The target is a cold shock domain-containing protein from Acidimicrobiia: MHLGRVTAFDGATGIGTVEDDRGAGFLFHCVEIADGTRAIEPGTDVVFDVLSKLGADEAVEIVKVHR

The starting binder is a nanobody: QVKLEESGGGLVQAGGSLRLSCAASGRTFSDYTLGWFRQTPGKERELVAAINRRGNSTHYADSVKGRFTISRDNAKSTVYLQMNSLKPEDTAVYYCAAFVPGDPDLYWGPGTQVTVSS

Structure prediction before any mutation:
Amino acid sequence: MHLGRVTAFDGATGIGTVEDDRGAGFLFHCVEIADGTRAIEPGTDVVFDVLSKLGADEAVEIVKVHR
Amino acid sequence: QVKLEESGGGLVQAGGSLRLSCAASGRTFSDYTLGWFRQTPGKERELVAAINRRGNSTHYADSVKGRFTISRDNAKSTVYLQMNSLKPEDTAVYYCAAFVPGDPDLYWGPGTQVTVSS
């Protein structure tokens, strides 16, 4: 499980990026946002798992961490 | 509707241990992502540890790695935080939190005080 921060999110495509606390970056689809909102602001802290796919690792099961 | 209640807090000397428990209500505990947060006065809550639905993936804050262990027992609808080698810097109110799939709301327990004396 990774702690990270959303670095970008394109509402038109539903595609975002997250960077973990080690500096590794991951793509995600908005369907992986676990609360069902399908939207997330850049700068949001999250916990997530990584699923290996052909050509890249992706962030899955993304949970917003409120402060 | 999720109701969480922490227990196991208290006063302990530096180097000591405590085990926190958080009992959850509801039939879907096995679907929750669970976390322990802590807060000192005047600061934001910080994530201490998190555990996924299956209990096979965890995260720890750097300040607690090697000292704290999160675990869950889905049959008892309970998440635990074993805190070893406690330091005065660990003094805080500790909160259990549940992240429920399909729900934008985060659910919190009322918190339990942990005080570590030097």
């Amino acid at each position: 499980m990774h702690l990270g921060r959303v670095t970008a999110f394109d509402g038109a495509t539903g595609i975002g990026t997250v960077e973990d606390d080690r500096g590794a970056g991951f793509l995600f689809h908005c369907v992986e946002i676990a609360d069902g909102t399908r939207a997330i602001e850049p700068g949001t802290d999250v916990v997530f798992d990584v699923l290996s796919k052909l050509g890249a690792d992706e962030a899955v099961e993304i949970v917003k961490v409120h402060r | 509707q999720v109701k969480l209640e922490e227990s196991g807090g208290g006063l302990v000397q530096a180097g000591g241990s405590l085990r926190l428990s958080c009992a959850a209500s509801g039939r879907t505990f096995s679907d929750y992502t669970l976390g322990w947060f802590r807060q000192t006065p005047g600061k934001e809550r910080e994530l201490v540890a998190a555990i996924n639905r299956r209990g096979n993936s965890t995260h720890y804050a750097d300040s607690v790695k090697g000292r704290f262990t999160i675990s869950r027992d889905n049959a008892k609808s309970t998440v635990y935080l074993q805190m070893n080698s406690l330091k005065p810097e660990d003094t805080a109110v500790y909160y259990c939190a549940a992240f429920v799939p399909g729900d934008p709301d985060l659910y919190w327990g009322p918190g339990t005080q942990v005080t570590v004396s030097s």

The site includes target strand residues L3, V47 and D49, along with loop residues such as M1, R22, A34 to T37, E61 and V63 to R67. The nanobody meets it with its three binding loops, CDR1 to CDR3, and part of its framework. Numbering runs sequentially along each chain, following no antibody scheme. All structures and binding outcomes here are computed, not measured. Each mutant is compared with the parent sequence, meaning the best design so far.

Judge the G102->E mutant: does predicted binding drop? No, it climbs. This CDR3 position makes a backbone-to-backbone hydrogen bond with target A34 both before and after, so the contacts don't explain the gain. Perhaps replacing flexible glycine steadies the loop. E102 joins the parent sequence.

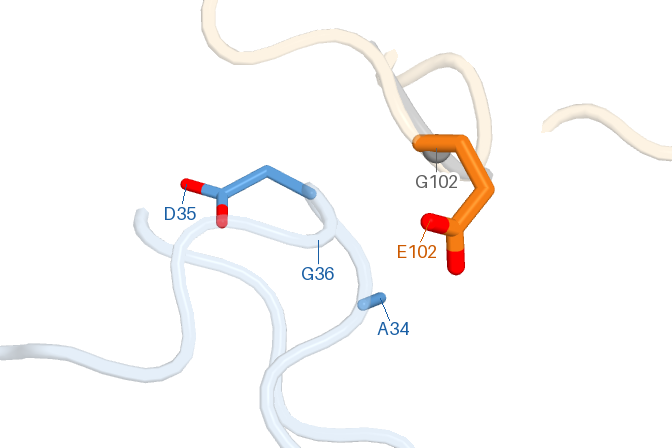
G102->E beside target A34, D35 and G36, with the old side chain gray, the new one orange and target residues blue. Here and below, any dashes link polar atoms that lie close in one sampled model; a bond that most other predictions lack is treated as absent in the text.

True or false: D103->N changes predicted binding very little. False; it deteriorates, and D103 stays. Removing a negative charge near target D35 might sound helpful, but this CDR3 residue bonds to D35 backbone to backbone, and asparagine does the same. That contact leaves the preference for aspartate unexplained.

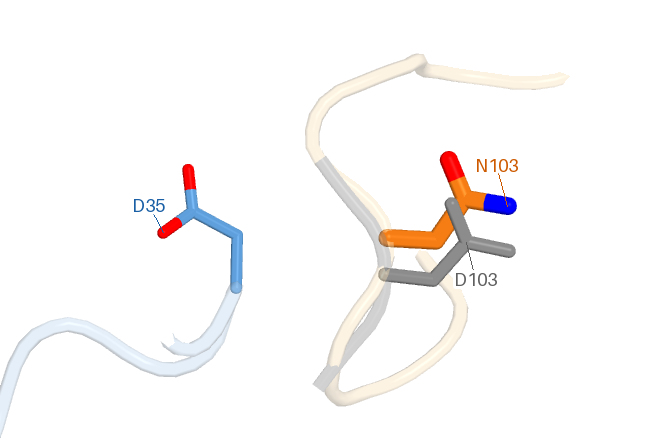
D103->N beside target D35.

Verdict on N52->S/R53->Q? Severely detrimental, by prediction, and neither is kept. In the parent's CDR2, N52 grazes target M1 and D49, while R53 forms a salt bridge with target E61. The mutant cannot be placed reliably on the target. Neutral glutamine cannot replace that charge pairing, a plausible cause, though the serine may share the blame.

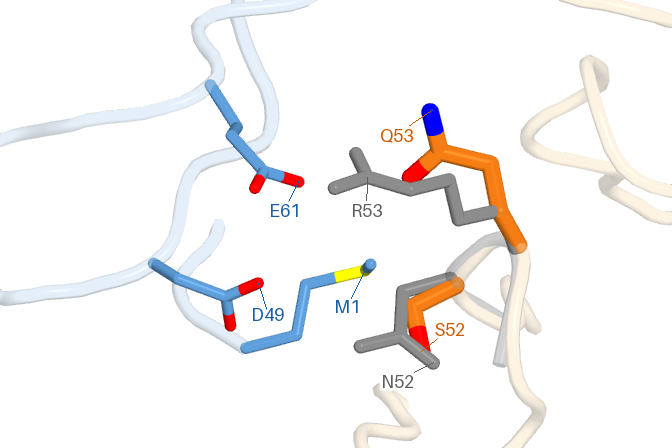
N52->S/R53->Q laid onto the earlier design's pose, with target M1, D49 and E61.

With S57->K/P101->I, is modelled binding tightened or loosened? Greatly loosened, by the look of it, so both are discarded. S57 in CDR2 hydrogen-bonds to target D49 and the M1 backbone, and P101 in CDR3 brushes target A34. No convincing complex emerges for the mutant. Lysine may be too long, or the loop may need proline's rigidity; the pair cannot tell us which.

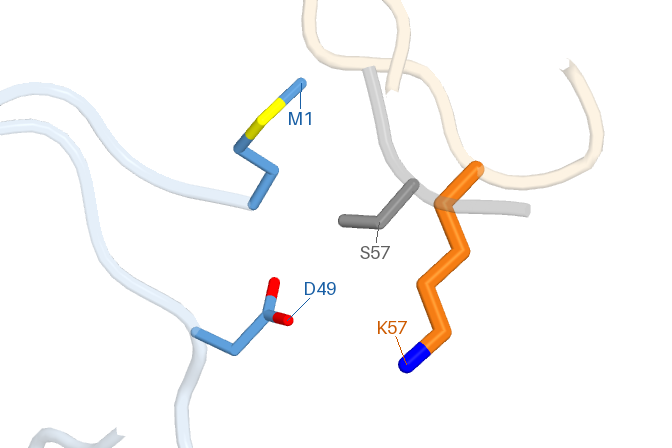
S57->K beside target M1 and D49.

Would F99->R tighten or loosen the predicted grip? Loosen it, drastically. The ring of F99 in CDR3 rests against target V63 and V65, and with arginine the binder's placement becomes uncertain. A charged group is probably a poor partner for this hydrophobic patch. F99 stays.

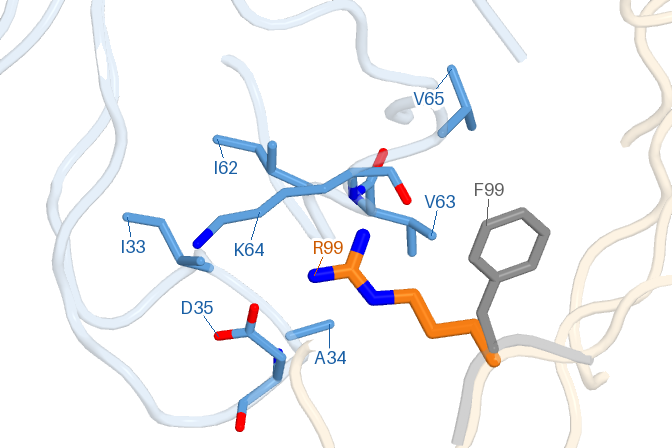
F99->R laid onto the earlier design's pose, with target I33 to D35 and I62 to V65.

Does the S57->G/E102->N mutant hold on more tightly? Seemingly yes, in the prediction. Glycine gives up serine's hydrogen bonds to target M1 and D49 and only skims M1, while binder N52 now settles against M1. N102 keeps the backbone bond to target A34. Shedding a negative charge near target D35 may help, as may the new packing, but neither mutation is tested alone. Both carry forward.

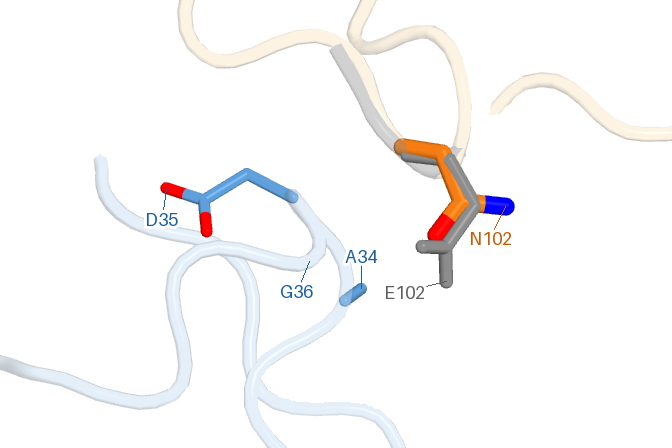
E102->N beside target A34, D35 and G36.

Judge L106->N: does computed binding drop? No, it rises, and N106 is adopted. Leucine at this CDR3 position lies against target H66, whereas asparagine only brushes K64 and H66. Lighter contact is no explanation in itself, but a polar side chain may be more comfortable if this spot is partly exposed to water.

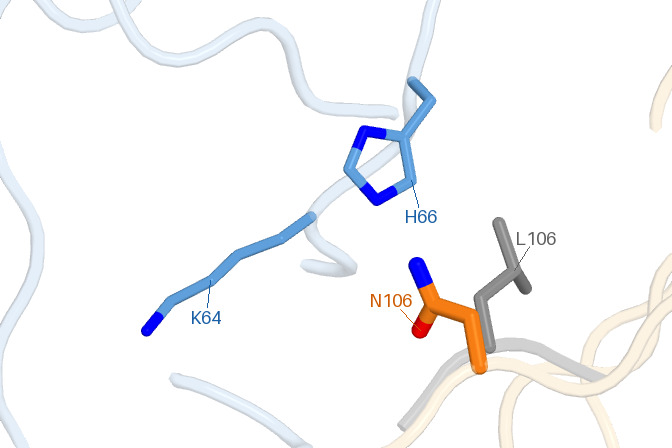
L106->N beside target K64 and H66.

True or false: G57->S/N102->G makes little difference to predicted binding. False; it weakens, so G57 and N102 remain. Serine recovers its hydrogen bonds to target M1 and D49, G102 keeps the backbone bond to target A34, and binder P104 gains packing against target D35. Added contacts need not mean a better design. A floppier CDR3 would fit the earlier result at 102, though serine could contribute too.

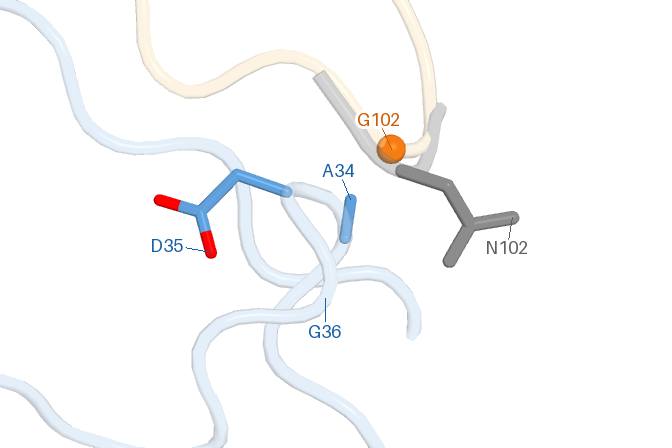
N102->G beside target A34, D35 and G36.

Verdict on N102->P? Strongly detrimental in the model, and rejected. Proline leans on target D35, but the backbone bond to A34 disappears, as do binder D103's bond to D35 and binder T33's packing against target V63. New contacts from binder H59, P101 and P104, to target D21, A34 and H66 respectively, do not compensate. Proline lacks a backbone NH and restricts the chain, which probably disrupts the pairing of the loops.

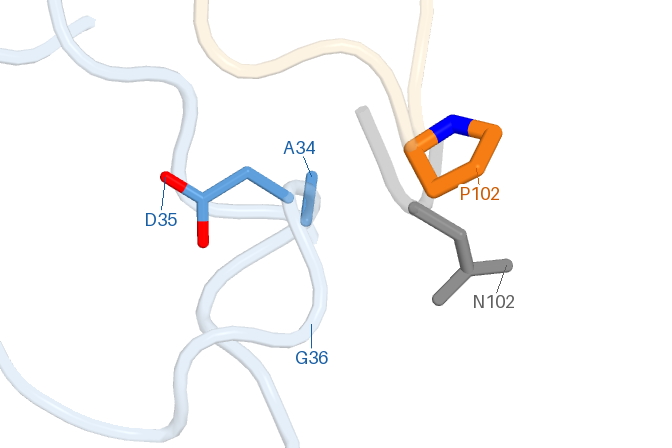
N102->P beside target A34, D35 and G36.

With D103->K, is predicted binding tightened or loosened? Loosened, it appears, and D103 is retained. Lysine might seem a natural partner for target D35, yet it hardly reaches that residue and the backbone hydrogen bond is lost, although binder N106 now rests against target H66. The backbone fit seems to matter more here than an opposite charge.

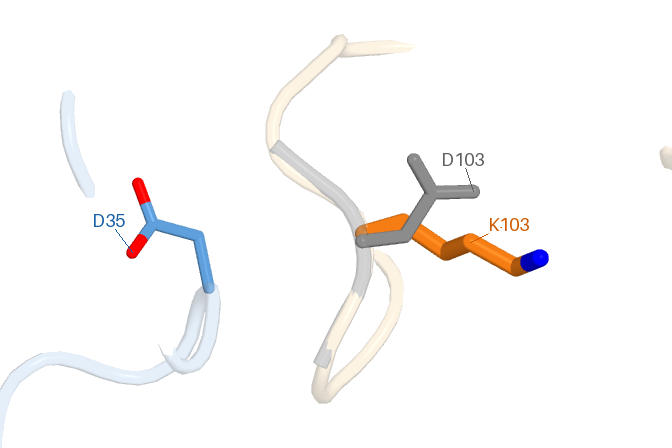
D103->K beside target D35.

Would P104->Y tighten or loosen the modelled grip? Loosen it, so proline stays. In CDR3, P104 lightly touches target D35 and T37. Tyrosine extends that touch to K64 and H66 without packing firmly anywhere. The large ring may offer too little in return for proline's hold on the loop's shape.

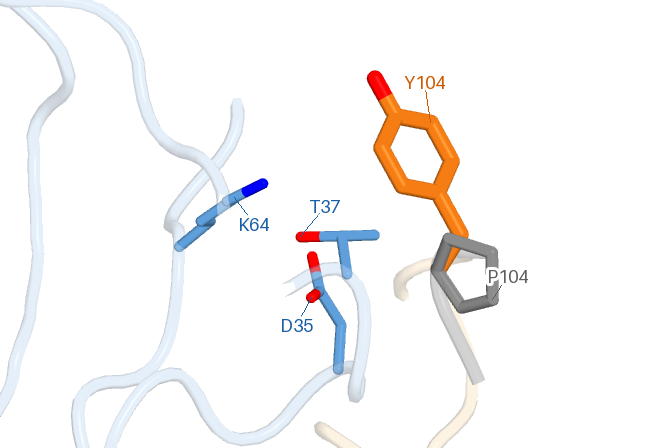
P104->Y beside target D35, T37 and K64.

Does the N106->T mutant hold on more tightly? The prediction says yes, and T106 enters the parent sequence. Asparagine skims target K64 and H66, threonine only H66. Elsewhere, binder P104 settles against target D35, while binder F99 loses its packing with target V65. The small, branched side chain may help by adjusting how CDR3 sits.

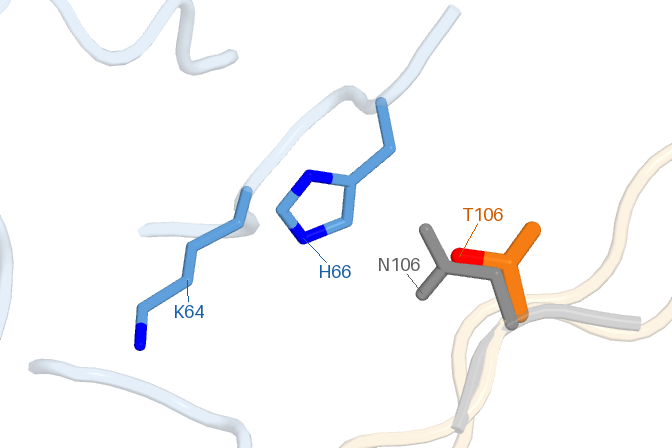
N106->T beside target K64 and H66.

Judge the N52->K mutant: does predicted binding drop? Yes, steeply, and N52 stays. By now this CDR2 asparagine hydrogen-bonds to target D49. Lysine makes a salt bridge there, bonds to the target's E61 backbone and presses against its M1, V47 and F48, while binder F99 regains target V65. Those contacts look attractive and don't explain the loss; burying a long, charged side chain may cost more than they repay.

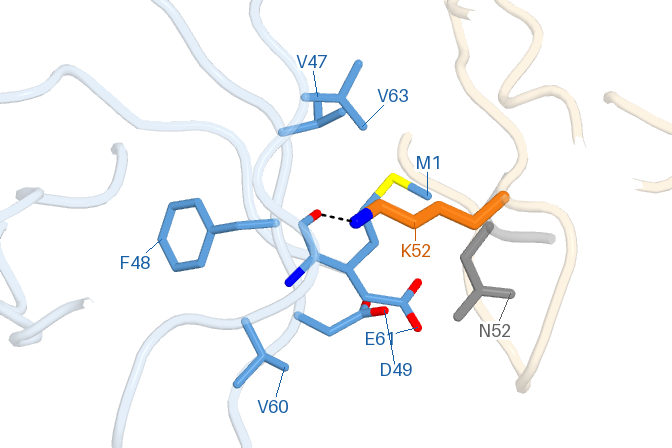
N52->K among target M1, V47, F48, D49, V60, E61 and V63.

True or false: R53->N/R54->Y leaves computed binding almost unchanged. False; it deteriorates, and both arginines remain. In CDR2, R53 forms the salt bridge with target E61 and R54 grazes that same residue, whereas neither replacement keeps a consistent contact. The lost charge pairing is the likely cause, although R53 has again changed alongside a neighbor.

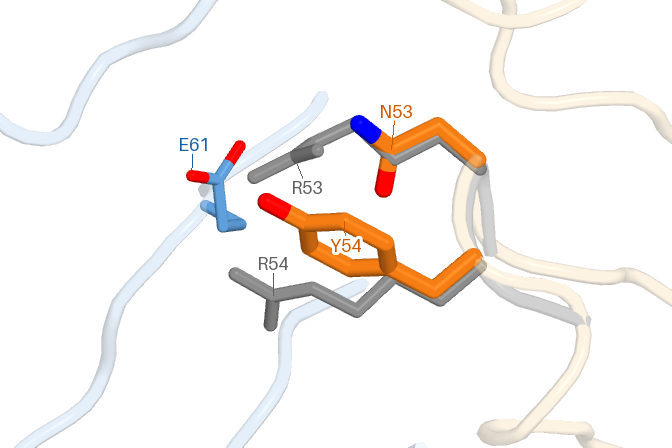
R53->N/R54->Y beside target E61.

Verdict on I51->F? Predicted to be highly detrimental, so it is dropped. Either residue at this CDR2 position makes only glancing contact with target M1, so the interface offers no explanation. The bulkier ring might disturb the nanobody's own packing beneath the loop.

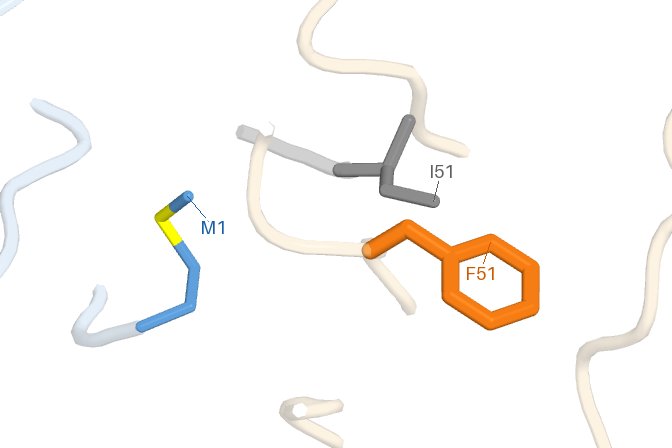
I51->F beside target M1.

With I51->T/N52->G, is modelled binding tightened or loosened? Loosened, by the look of it, and the parent sequence stands. Threonine brushes target M1 just as isoleucine does. Glycine trades asparagine's hydrogen bond to target D49 for a faint touch on M1. That lost bond may be responsible, but so may weaker support from position 51.

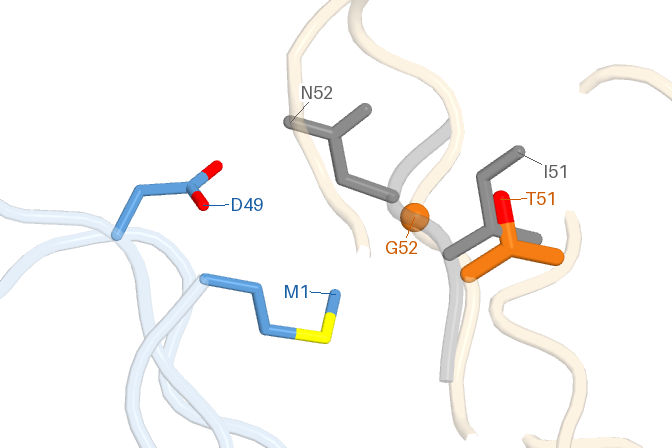
I51->T/N52->G beside target M1 and D49.

Would P104->V tighten or loosen the predicted grip? Neither, likely. Valine nestles against target D35 as proline does, and binder R54 gains a salt bridge with target D49 without any clear net benefit. A compact side chain seems acceptable here where tyrosine is not. The parent sequence keeps P104.

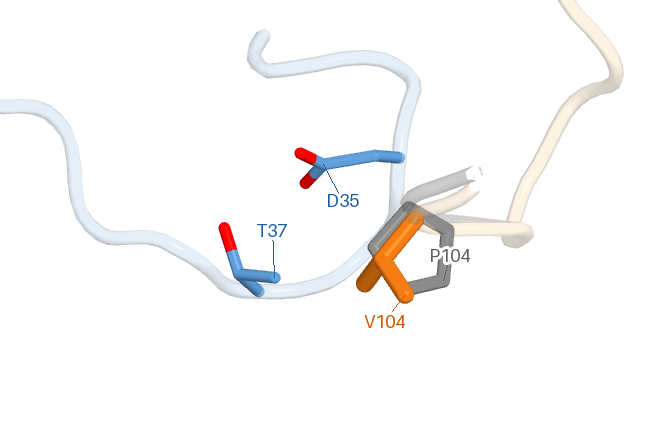
P104->V beside target D35 and T37.

The best design overall carries S57->G/G102->N/L106->T and is predicted to bind far better than the start, with a confidently modelled interface: QVKLEESGGGLVQAGGSLRLSCAASGRTFSDYTLGWFRQTPGKERELVAAINRRGNGTHYADSVKGRFTISRDNAKSTVYLQMNSLKPEDTAVYYCAAFVPNDPDTYWGPGTQVTVSS

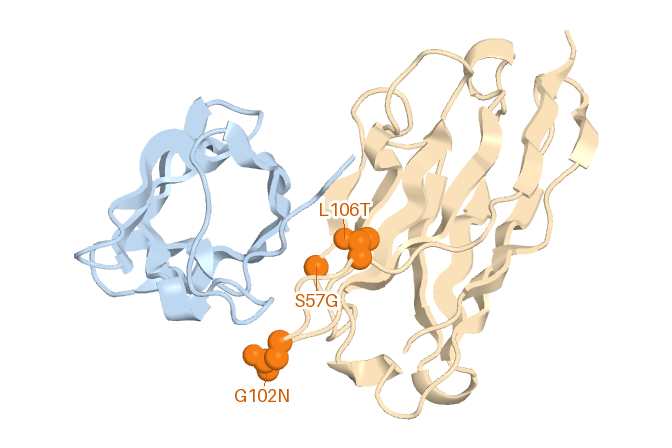
The final complex, with the target pale blue, the binder pale orange and side chains that differ from the start as orange spheres.

So what does this target want from a binder? The predictions favor a CDR3 whose backbone at 102 and 103 pairs with target A34 and D35, with asparagine and aspartate in the best design. They favor hydrophobic F99 against target V63, compact proline or valine at 104, and small, polar threonine at 106. In CDR2 they favor I51, N52 bonding to target D49 and positive R53 facing target E61; glycine at 57 is supported only together with N102.

Around that core lie contacts that no mutation tests. Binder T33, F37, L47 and H59 cover the target's hydrophobic V63, V65, L3 and M1, while binder E44 and D62 form salt bridges with target R67 and R22.

The predictions argue against proline or glycine at 102, arginine at 99, aromatic bulk at 51 or 104, and lysine at 52 or 103, however inviting a nearby acidic residue on the target may look.